# Nanobody substitutions against peptide-methionine (R)-S-oxide reductase

The target is peptide-methionine (R)-S-oxide reductase: MNTKKLTPEQHHILEEKGTEPPFSGTLLHNTKKGTYRCAACGNEIFSSDTKFDSDCGWPSFSDAKKGSIKLSEDNSLGIKRIEVTCTHCGGHLGHLFDDGPKPTGKRYCINSLAMEFKEKK

The starting nanobody, numbered sequentially along its chain, is: EVQLVESGGGVVQPGRSLRLSCAASGFPISLYELHWVRQAPGKGLEWIGNIDIGGITYYNPSLKSLVTISRDDSTNTLYLQMNSLRAEDTAIYYCARWNESRERFEYWGKGTLVTVSS

Predicted complex (target, then binder):
């Protein structure tokens, strides 16, 4: 993971599996068309077409680009969650839940600090 | 049946302190993570902090020196103590119950308005 491009806060998220405060992320309310990329390595992960409002306090996506993420079981604090990591660099992005919108039923709840947005013109 | 009701808002002068209450019903607050969130006029929601099941508090770094979160399990009430209030603290203040397994806020109060004005 290339950490010398990361702020301390981004490093905390991507490398230390931290979670940014709810409602703090600059990408939370972003409605522009484009792509969301791993902040550490630039890997393209989410399309703006899959972004939706979930009222959870973090950016939420209904689907990811095929092959862009790895899912693993996270049993921290005695509760089961599904961790989402970038396949290219292994950076921690957030978690996956099954309470998202149809047709996928998926909610990728992703730290704004783990991503960079590239607007499509 | 789960309800959260904030109170204690009003007009206060800059530099004063104010304590907000969030009365919870339908669940024991000692078993849930509870948060305070505010929204200033024309702004998005801003997280203030939380108190976890074990009673440990966490705060938005930008507000850490100005606020204190506490709870009273016997009255099922969450508190937000705010000190040295400034005009920028004018906002609607909400309490909300967190669901850790789903990483989402399940219940919100209606909010209480705090206006900091001379």
């Amino acid at each position: 993971m290339n950490t010398k491009k990361l702020t301390p806060e981004q490093h905390h998220i991507l490398e230390e599996k931290g979670t940014e405060p709810p409602f703090s992320g600059t990408l939370l309310h972003n409605t522009k068309k484009g792509t969301y990329r791993c902040a550490a390595c630039g890997n393209e992960i989410f399309s703006s077409d899959t972004k939706f409002d979930s009222d959870c306090g973090w950016p939420s996506f209904s689907d990811a680009k095929k092959g862009s993420i790895k899912l693993s079981e996270d049993n921290s604090l005695g509760i089961k969650r599904i961790e989402v990591t970038c396949t290219h660099c292994g950076g921690h992005l957030g978690h996956l839940f099954d309470d998202g919108p149809k047709p996928t039923g998926k909610r990728y709840c992703i730290n704004s600090l783990a991503m960079e947005f590239k607007e499509k013109k | 049946e789960v309800q959260l009701v904030e109170s204690g808002g009003g007009v206060v002068q800059p530099g004063r302190s104010l304590r907000l209450s969030c009365a919870a019903s339908g669940f024991p607050i000692s078993l849930y993570e509870l948060h305070w969130v505010r929204q200033a006029p024309g702004k998005g929601l801003e997280w203030i902090g939380n108190i976890d099941i074990g009673g440990i508090t966490y705060y938005n770094p930008s507000l850490k020196s100005l606020v204190t979160i506490s709870r009273d399990d016997s009255t099922n009430t969450l508190y937000l103590q705010m000190n040295s209030l400034r005009a920028e603290d004018t906002a609607i203040y909400y309490c909300a119950r967190w669901n850790e397994s789903r990483e989402r806020f399940e219940y919100w109060g209606k909010g209480t308005l705090v206006t900091v004005s001379s």

All structures and binding effects here are predicted by computation rather than measured.

## R to Y at position 102 and F to Y at position 105

Once these two CDR3 substitutions are made, the binder is predicted to grip the target more tightly than the starting design does. Position 102 trades a salt bridge with target D99 for packing against F97, D98 and D99 and a hydrogen bond to D98, while keeping its backbone hydrogen bond to R107. Position 105 stays against target F23 but leaves P22.

The broader contact at 102 may explain the gain, though neither substitution is isolated. This mutant becomes the parent sequence, on which further changes are made.

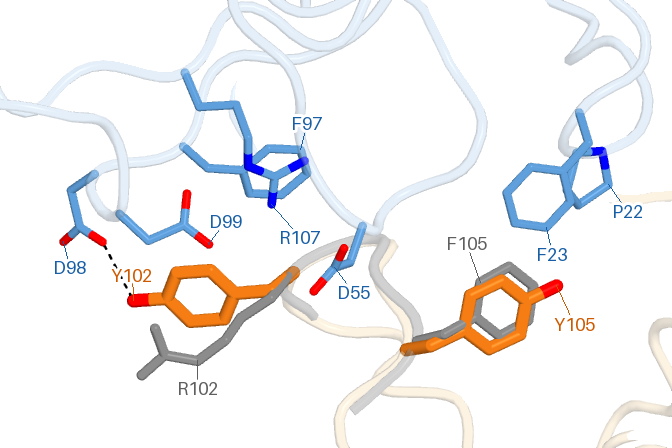
R to Y at 102 and F to Y at 105, with old side chains gray, new ones orange, and target residues, including F23, D98 and D99, blue. Only one of the repeated predictions is pictured each time, with dashes for its possible hydrogen bonds; the text counts only contacts that most of the models share.

## R to Q at position 104

The predicted affinity of this mutant, set against the parent sequence, comes out behind. Binder R104 forms a salt bridge with target D99, despite lying near the target's positive R107. The neutral glutamine has no reliable modelled position, but the result suggests that the attraction outweighs the repulsion. Arginine stays.

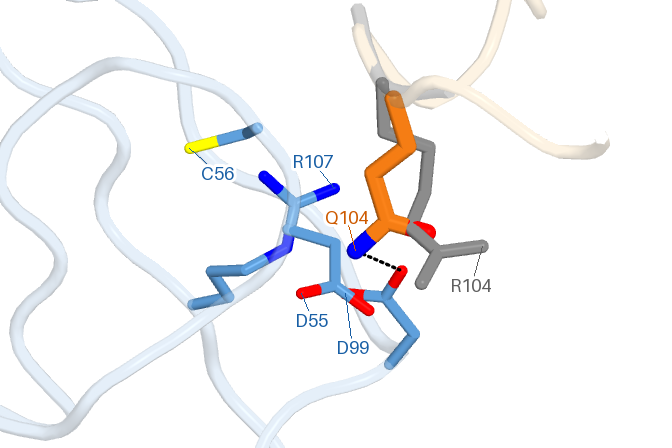
R to Q at 104, near target D99 and R107.

## E to M at position 103

This mutant yields a predicted gain in affinity. Glutamate lies against target R81, H95 and F97, with a salt bridge to R81 and a hydrogen bond to H95. Methionine gives up both polar bonds, keeps the packing and also reaches target W58.

A flexible, nonpolar side chain probably suits this largely aromatic pocket because it avoids the cost of stripping water from a charge. M103 joins the parent sequence.

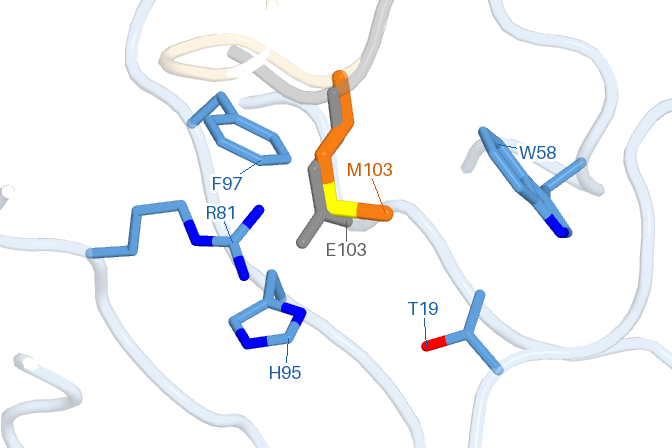
E to M at 103, among target W58, R81, H95 and F97.

## Y to R at position 102 and E to D at position 106

The expected effect on affinity is detrimental. Arginine at 102 forms salt bridges with target D98 and D99, but loses the tyrosine's packing against F97 and D98. Position 106 makes no lasting target contact with either side chain. That points toward the missing ring as the cause, although an indirect effect from 106 remains possible. Neither substitution is kept.

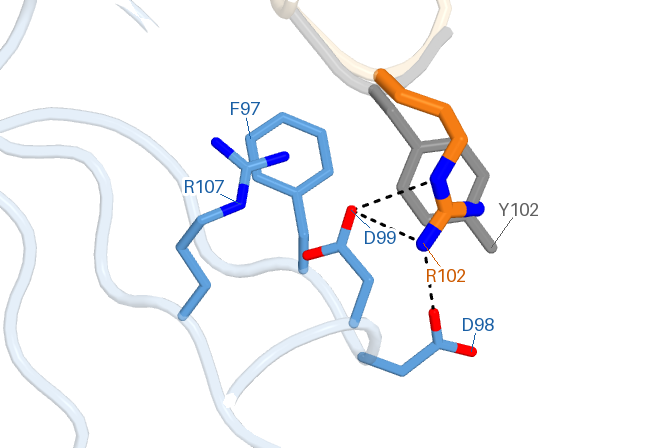
Y to R at 102, beside target F97, D98 and D99.

## Y to M at position 102 and Y to I at position 105

Following these substitutions, the target is predicted to be bound far worse than by the parent sequence. Two rings disappear together, one from target F97, D98 and D99, the other from target F23. Neither replacement can be placed with confidence, so the contacts cannot apportion the loss. Both tyrosines stay.

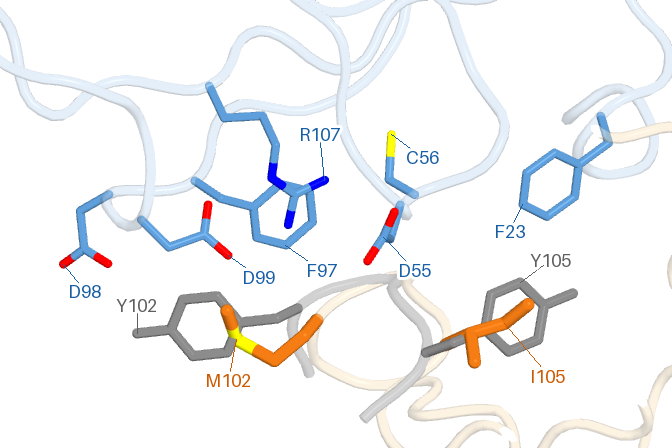
Y to M at 102 and Y to I at 105, with target F23, F97 and D98.

## M to Y at position 103

Once this substitution is made, the binder is expected to grip far more loosely than the parent sequence does. Tyrosine still meets target R81, H95 and F97 and adds C109, but it loses W58. Next door, binder Y102 stops packing against target D98. The rigid ring may be too bulky to enter without displacing the loop. Methionine is retained.

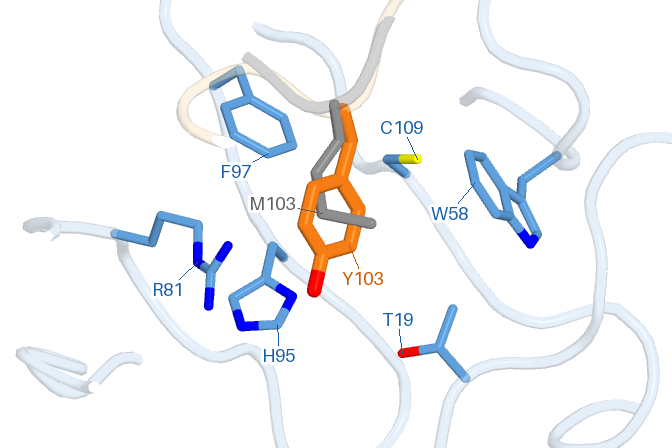
M to Y at 103, among target W58, H95, F97 and C109.

## M to L at position 103 and Y to E at position 105

Set against the parent sequence, this mutant's computed affinity falls far behind. Leucine puts a branched chain where methionine meets target W58, R81, H95 and F97, and glutamate puts a charge where a ring rests on target F23. Either could be costly, and the model settles on no dependable arrangement for them. The pair is discarded.

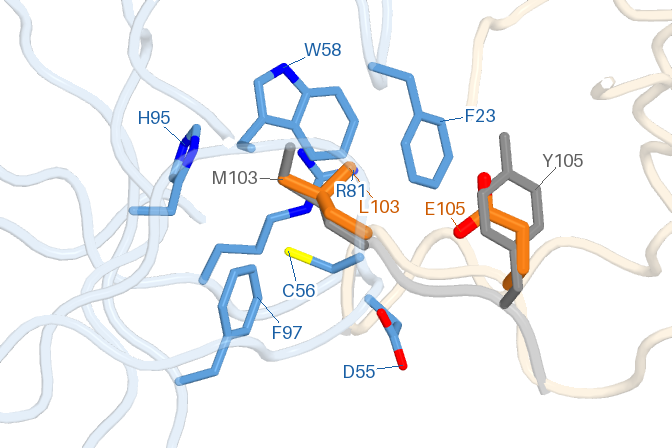
M to L at 103 and Y to E at 105, with target F23, W58 and F97.

## E to A at position 100

This mutant gives roughly the same predicted affinity as the parent sequence. Glutamate lies against target L77 and I79 and forms a salt bridge with R81, whereas alanine only grazes I79 and R81. Those contacts apparently add little overall, as can happen when a salt bridge competes with water. The parent sequence keeps E100.

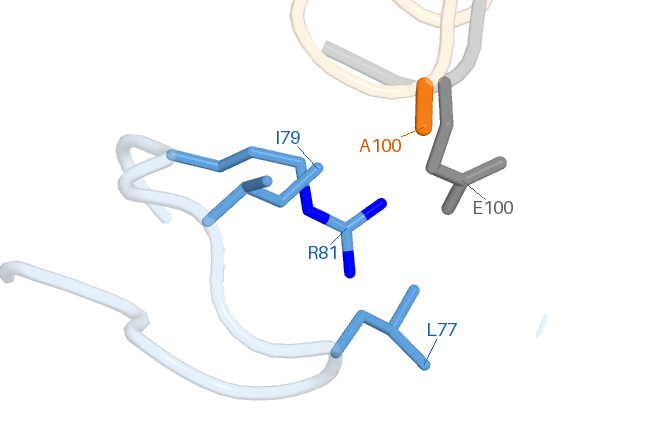
E to A at 100, near target L77, I79 and R81.

## E to I at position 100 and Y to R at position 105

The predicted effect on affinity is strongly detrimental. Isoleucine cannot form the salt bridge with target R81, and arginine replaces the ring against target F23. Their new positions are uncertain. Since position 100 tolerates alanine, suspicion falls on 105, but the pair does not establish this. Both substitutions are dropped.

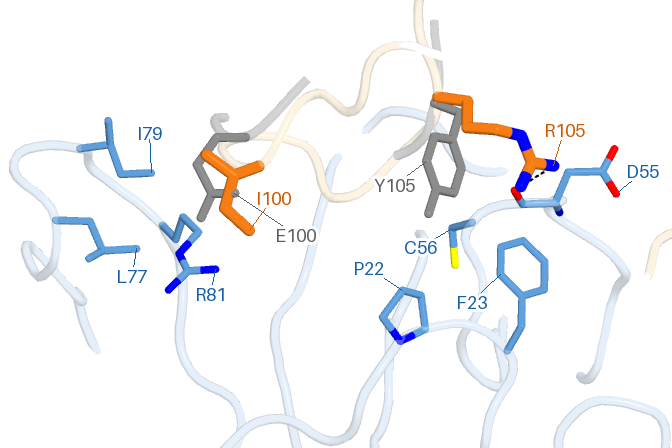
E to I at 100 and Y to R at 105, with target F23, I79 and R81.

## M to R at position 103

Following this substitution, the target is expected to be bound far worse than by the parent sequence. Arginine makes hydrogen bonds to target T19 and H95, but of methionine's packing partners it retains only F97, and its charge sits near target R81. Binder Y102 also loses its packing against target D98. Repulsion and poorer fit probably outweigh the new bonds, and methionine stays.

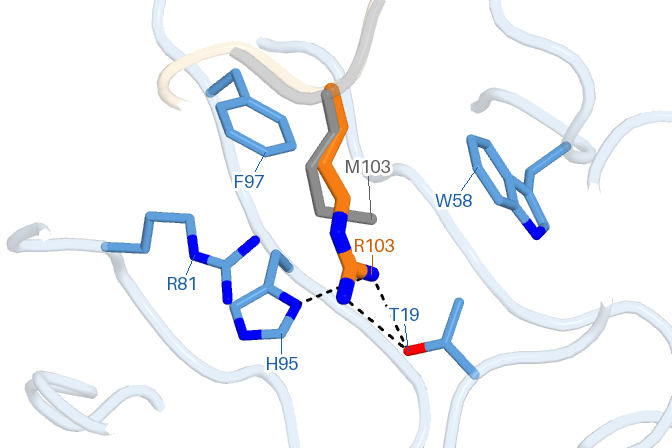
M to R at 103, among target T19, R81, H95 and F97.

## M to D at position 103

With this substitution made, the modelled binder grips more loosely than the parent sequence does. Aspartate forms a salt bridge with target R81 and touches F97, but no longer packs against W58, R81 or H95. Meanwhile, binder E100 loses its own bridge to target R81, and binder Y102 its packing against target D98. A complementary charge seems a poor exchange for filling the pocket, and it is not adopted.

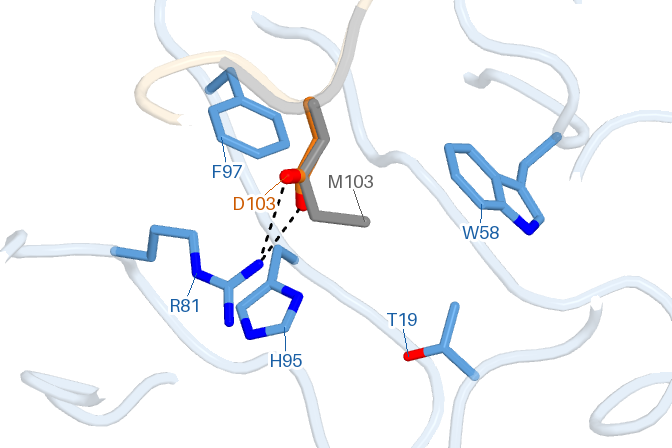
M to D at 103, among target W58, R81 and F97.

## E to M at position 100

The predicted affinity of this mutant comes out about even with the parent sequence. Methionine keeps the contact with target I79 but gives up L77 and the salt bridge to R81. As with alanine, the charge here appears dispensable. The parent sequence is unchanged.

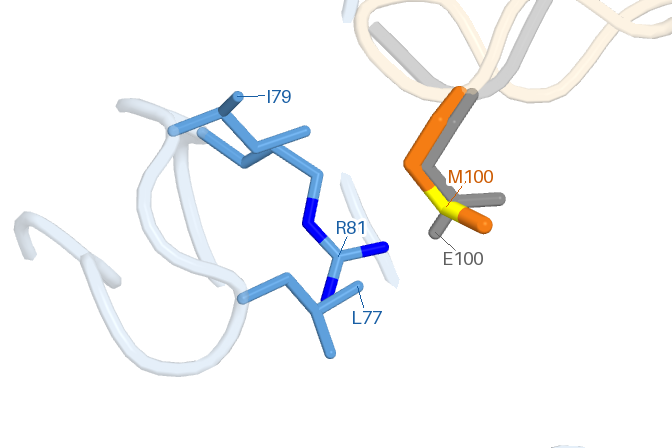
E to M at 100, near target L77, I79 and R81.

## Y to L at position 102

This mutant yields a predicted loss of affinity. Leucine preserves the backbone hydrogen bond to target R107, but loses the packing against F97, D98 and D99 and the hydrogen bond to D98. Because this substitution comes alone, it isolates the value of the tyrosine side chain: nonpolar bulk by itself seems insufficient. Tyrosine is kept.

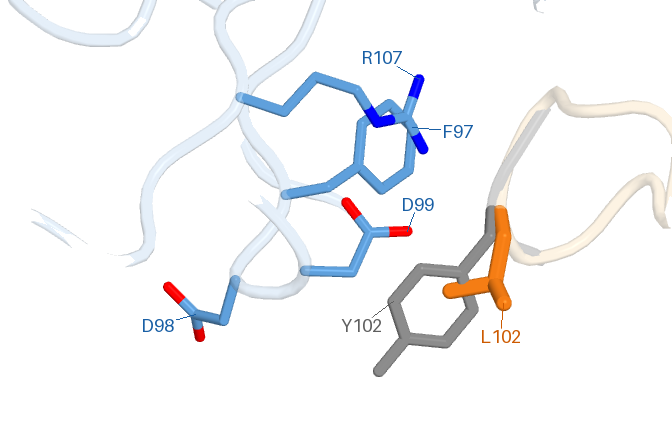
Y to L at 102, beside target F97, D98, D99 and R107.

## S to E at position 101

Essentially no effect on affinity is expected. Serine only brushes target I79, R81 and F97, while the longer glutamate rests against I79 without forming a salt bridge to R81. An added contact need not bring a net benefit. The parent sequence retains S101.

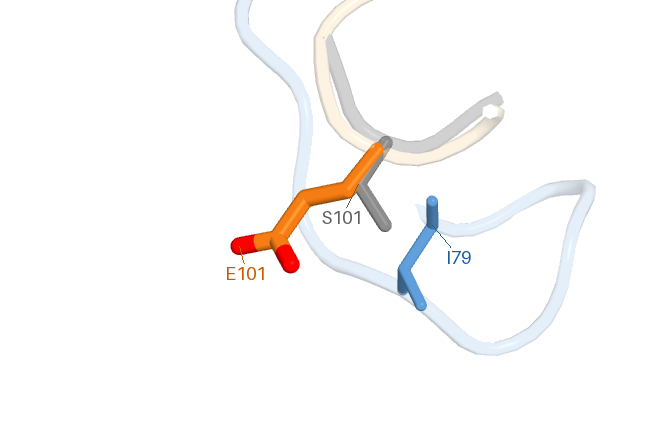
S to E at 101, next to target I79.

## Y to V at position 102

Following this substitution, the target is predicted to be bound worse than by the parent sequence. Like leucine, valine keeps only the backbone hydrogen bond to target R107. Nearby, binder R104 gains packing against target R107, and binder M103 loses it against target R81. The short, branched side chain presumably cannot cover the surface that tyrosine does, and it is not carried forward.

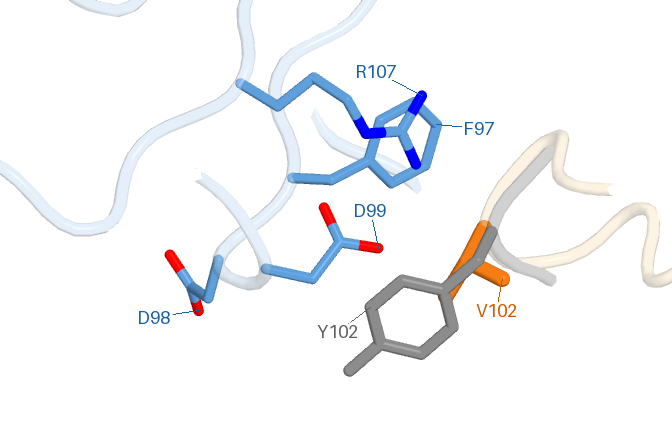
Y to V at 102, beside target F97, D98, D99 and R107.

## W to F at position 98

Once this substitution is made, the binder is predicted to grip more tightly than the parent sequence does. Both rings, early in CDR3, lie against target W58. Elsewhere, binder E100 loses its salt bridge with target R81, and binder M103 stops packing against that same residue.

These contacts do not explain the gain. Perhaps the smaller ring lets the loop settle more comfortably. F98 joins the parent sequence.

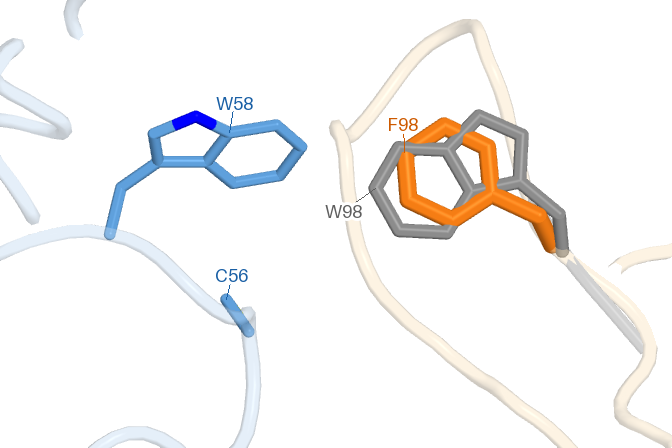
W to F at 98, near target C56 and W58.

## M to S at position 103 and R to Q at position 104

Against the new parent sequence, this mutant's computed affinity comes out far behind. Methionine now contacts target W58, H95, F97 and C109; serine keeps only F97 and adds a hydrogen bond to R81. Glutamine exchanges arginine's contact with target C56 and salt bridge to D99 for a hydrogen bond to the backbone of target S54.

Binder E100 and Y102 also lose packing against target I79 and D98, respectively. Both substitutions plausibly contribute, and neither is kept.

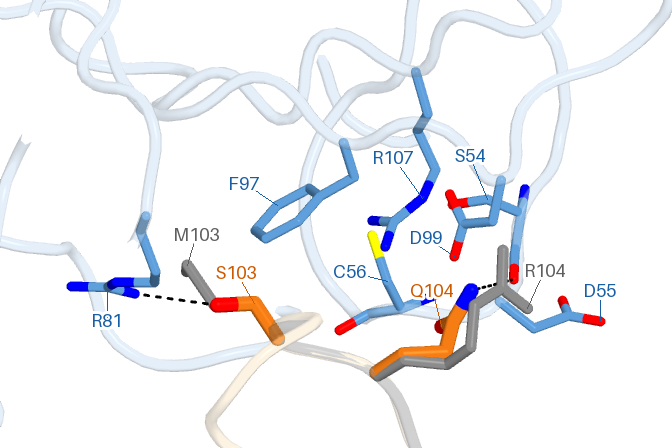
M to S at 103 and R to Q at 104, with target S54, R81, F97 and D99.

## R to W at position 104 and Y to E at position 105

This mutant gives a large predicted loss of affinity. In the parent sequence, both positions touch target C56, while 104 pairs with target D99 and 105 rests on target F23. No trustworthy placement emerges for the replacements, so blaming the lost positive charge or the lost tyrosine ring remains an inference. The parent sequence stands.

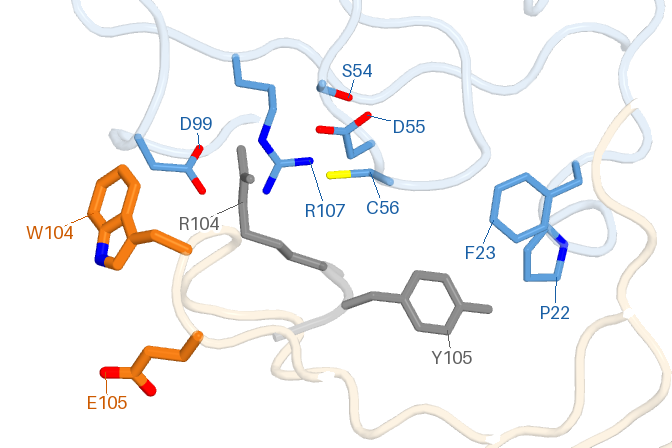
R to W at 104 and Y to E at 105, laid onto the earlier design's pose, with target F23, C56 and D99.

## The final design

The best design carries W to F at position 98, R to Y at position 102, E to M at position 103 and F to Y at position 105. It is predicted to bind far better than the starting nanobody, and its interface is modelled with confidence.

Its sequence is: EVQLVESGGGVVQPGRSLRLSCAASGFPISLYELHWVRQAPGKGLEWIGNIDIGGITYYNPSLKSLVTISRDDSTNTLYLQMNSLRAEDTAIYYCARFNESYMRYEYWGKGTLVTVSS

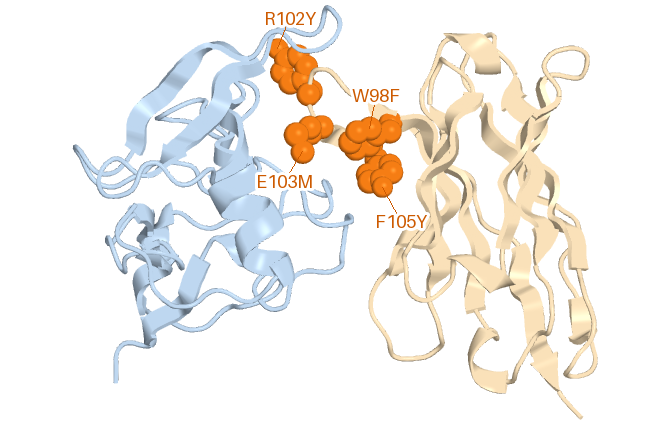
The whole final complex, with the target pale blue, the binder pale orange and the side chains that differ from the start as orange spheres.

## What this target wants from a binder

The predictions favor a closely fitting CDR3. At position 103 they prefer flexible, uncharged methionine, set among target W58, H95, F97 and C109. At 102 they prefer tyrosine, which spans target F97, D98 and D99 and makes a hydrogen bond to D98. Arginine at 104 supplies a positive partner for target D99, and phenylalanine at 98 is favored over tryptophan beside target W58.

Binder Y105 gathers around target F23 with framework residues V37, L45 and W108, while framework W47 covers target P21 and P22. An aromatic residue at 105 looks safest, although that position changes only in pairs, and the framework contacts are untested. Positions 100 and 101 tolerate the single substitutions tried.

The predictions disfavor a charge or a bulky ring at 103, aliphatic side chains at 102 and removal of the positive charge at 104. They also caution against buying salt bridges or hydrogen bonds at 102 and 103 at the expense of packing.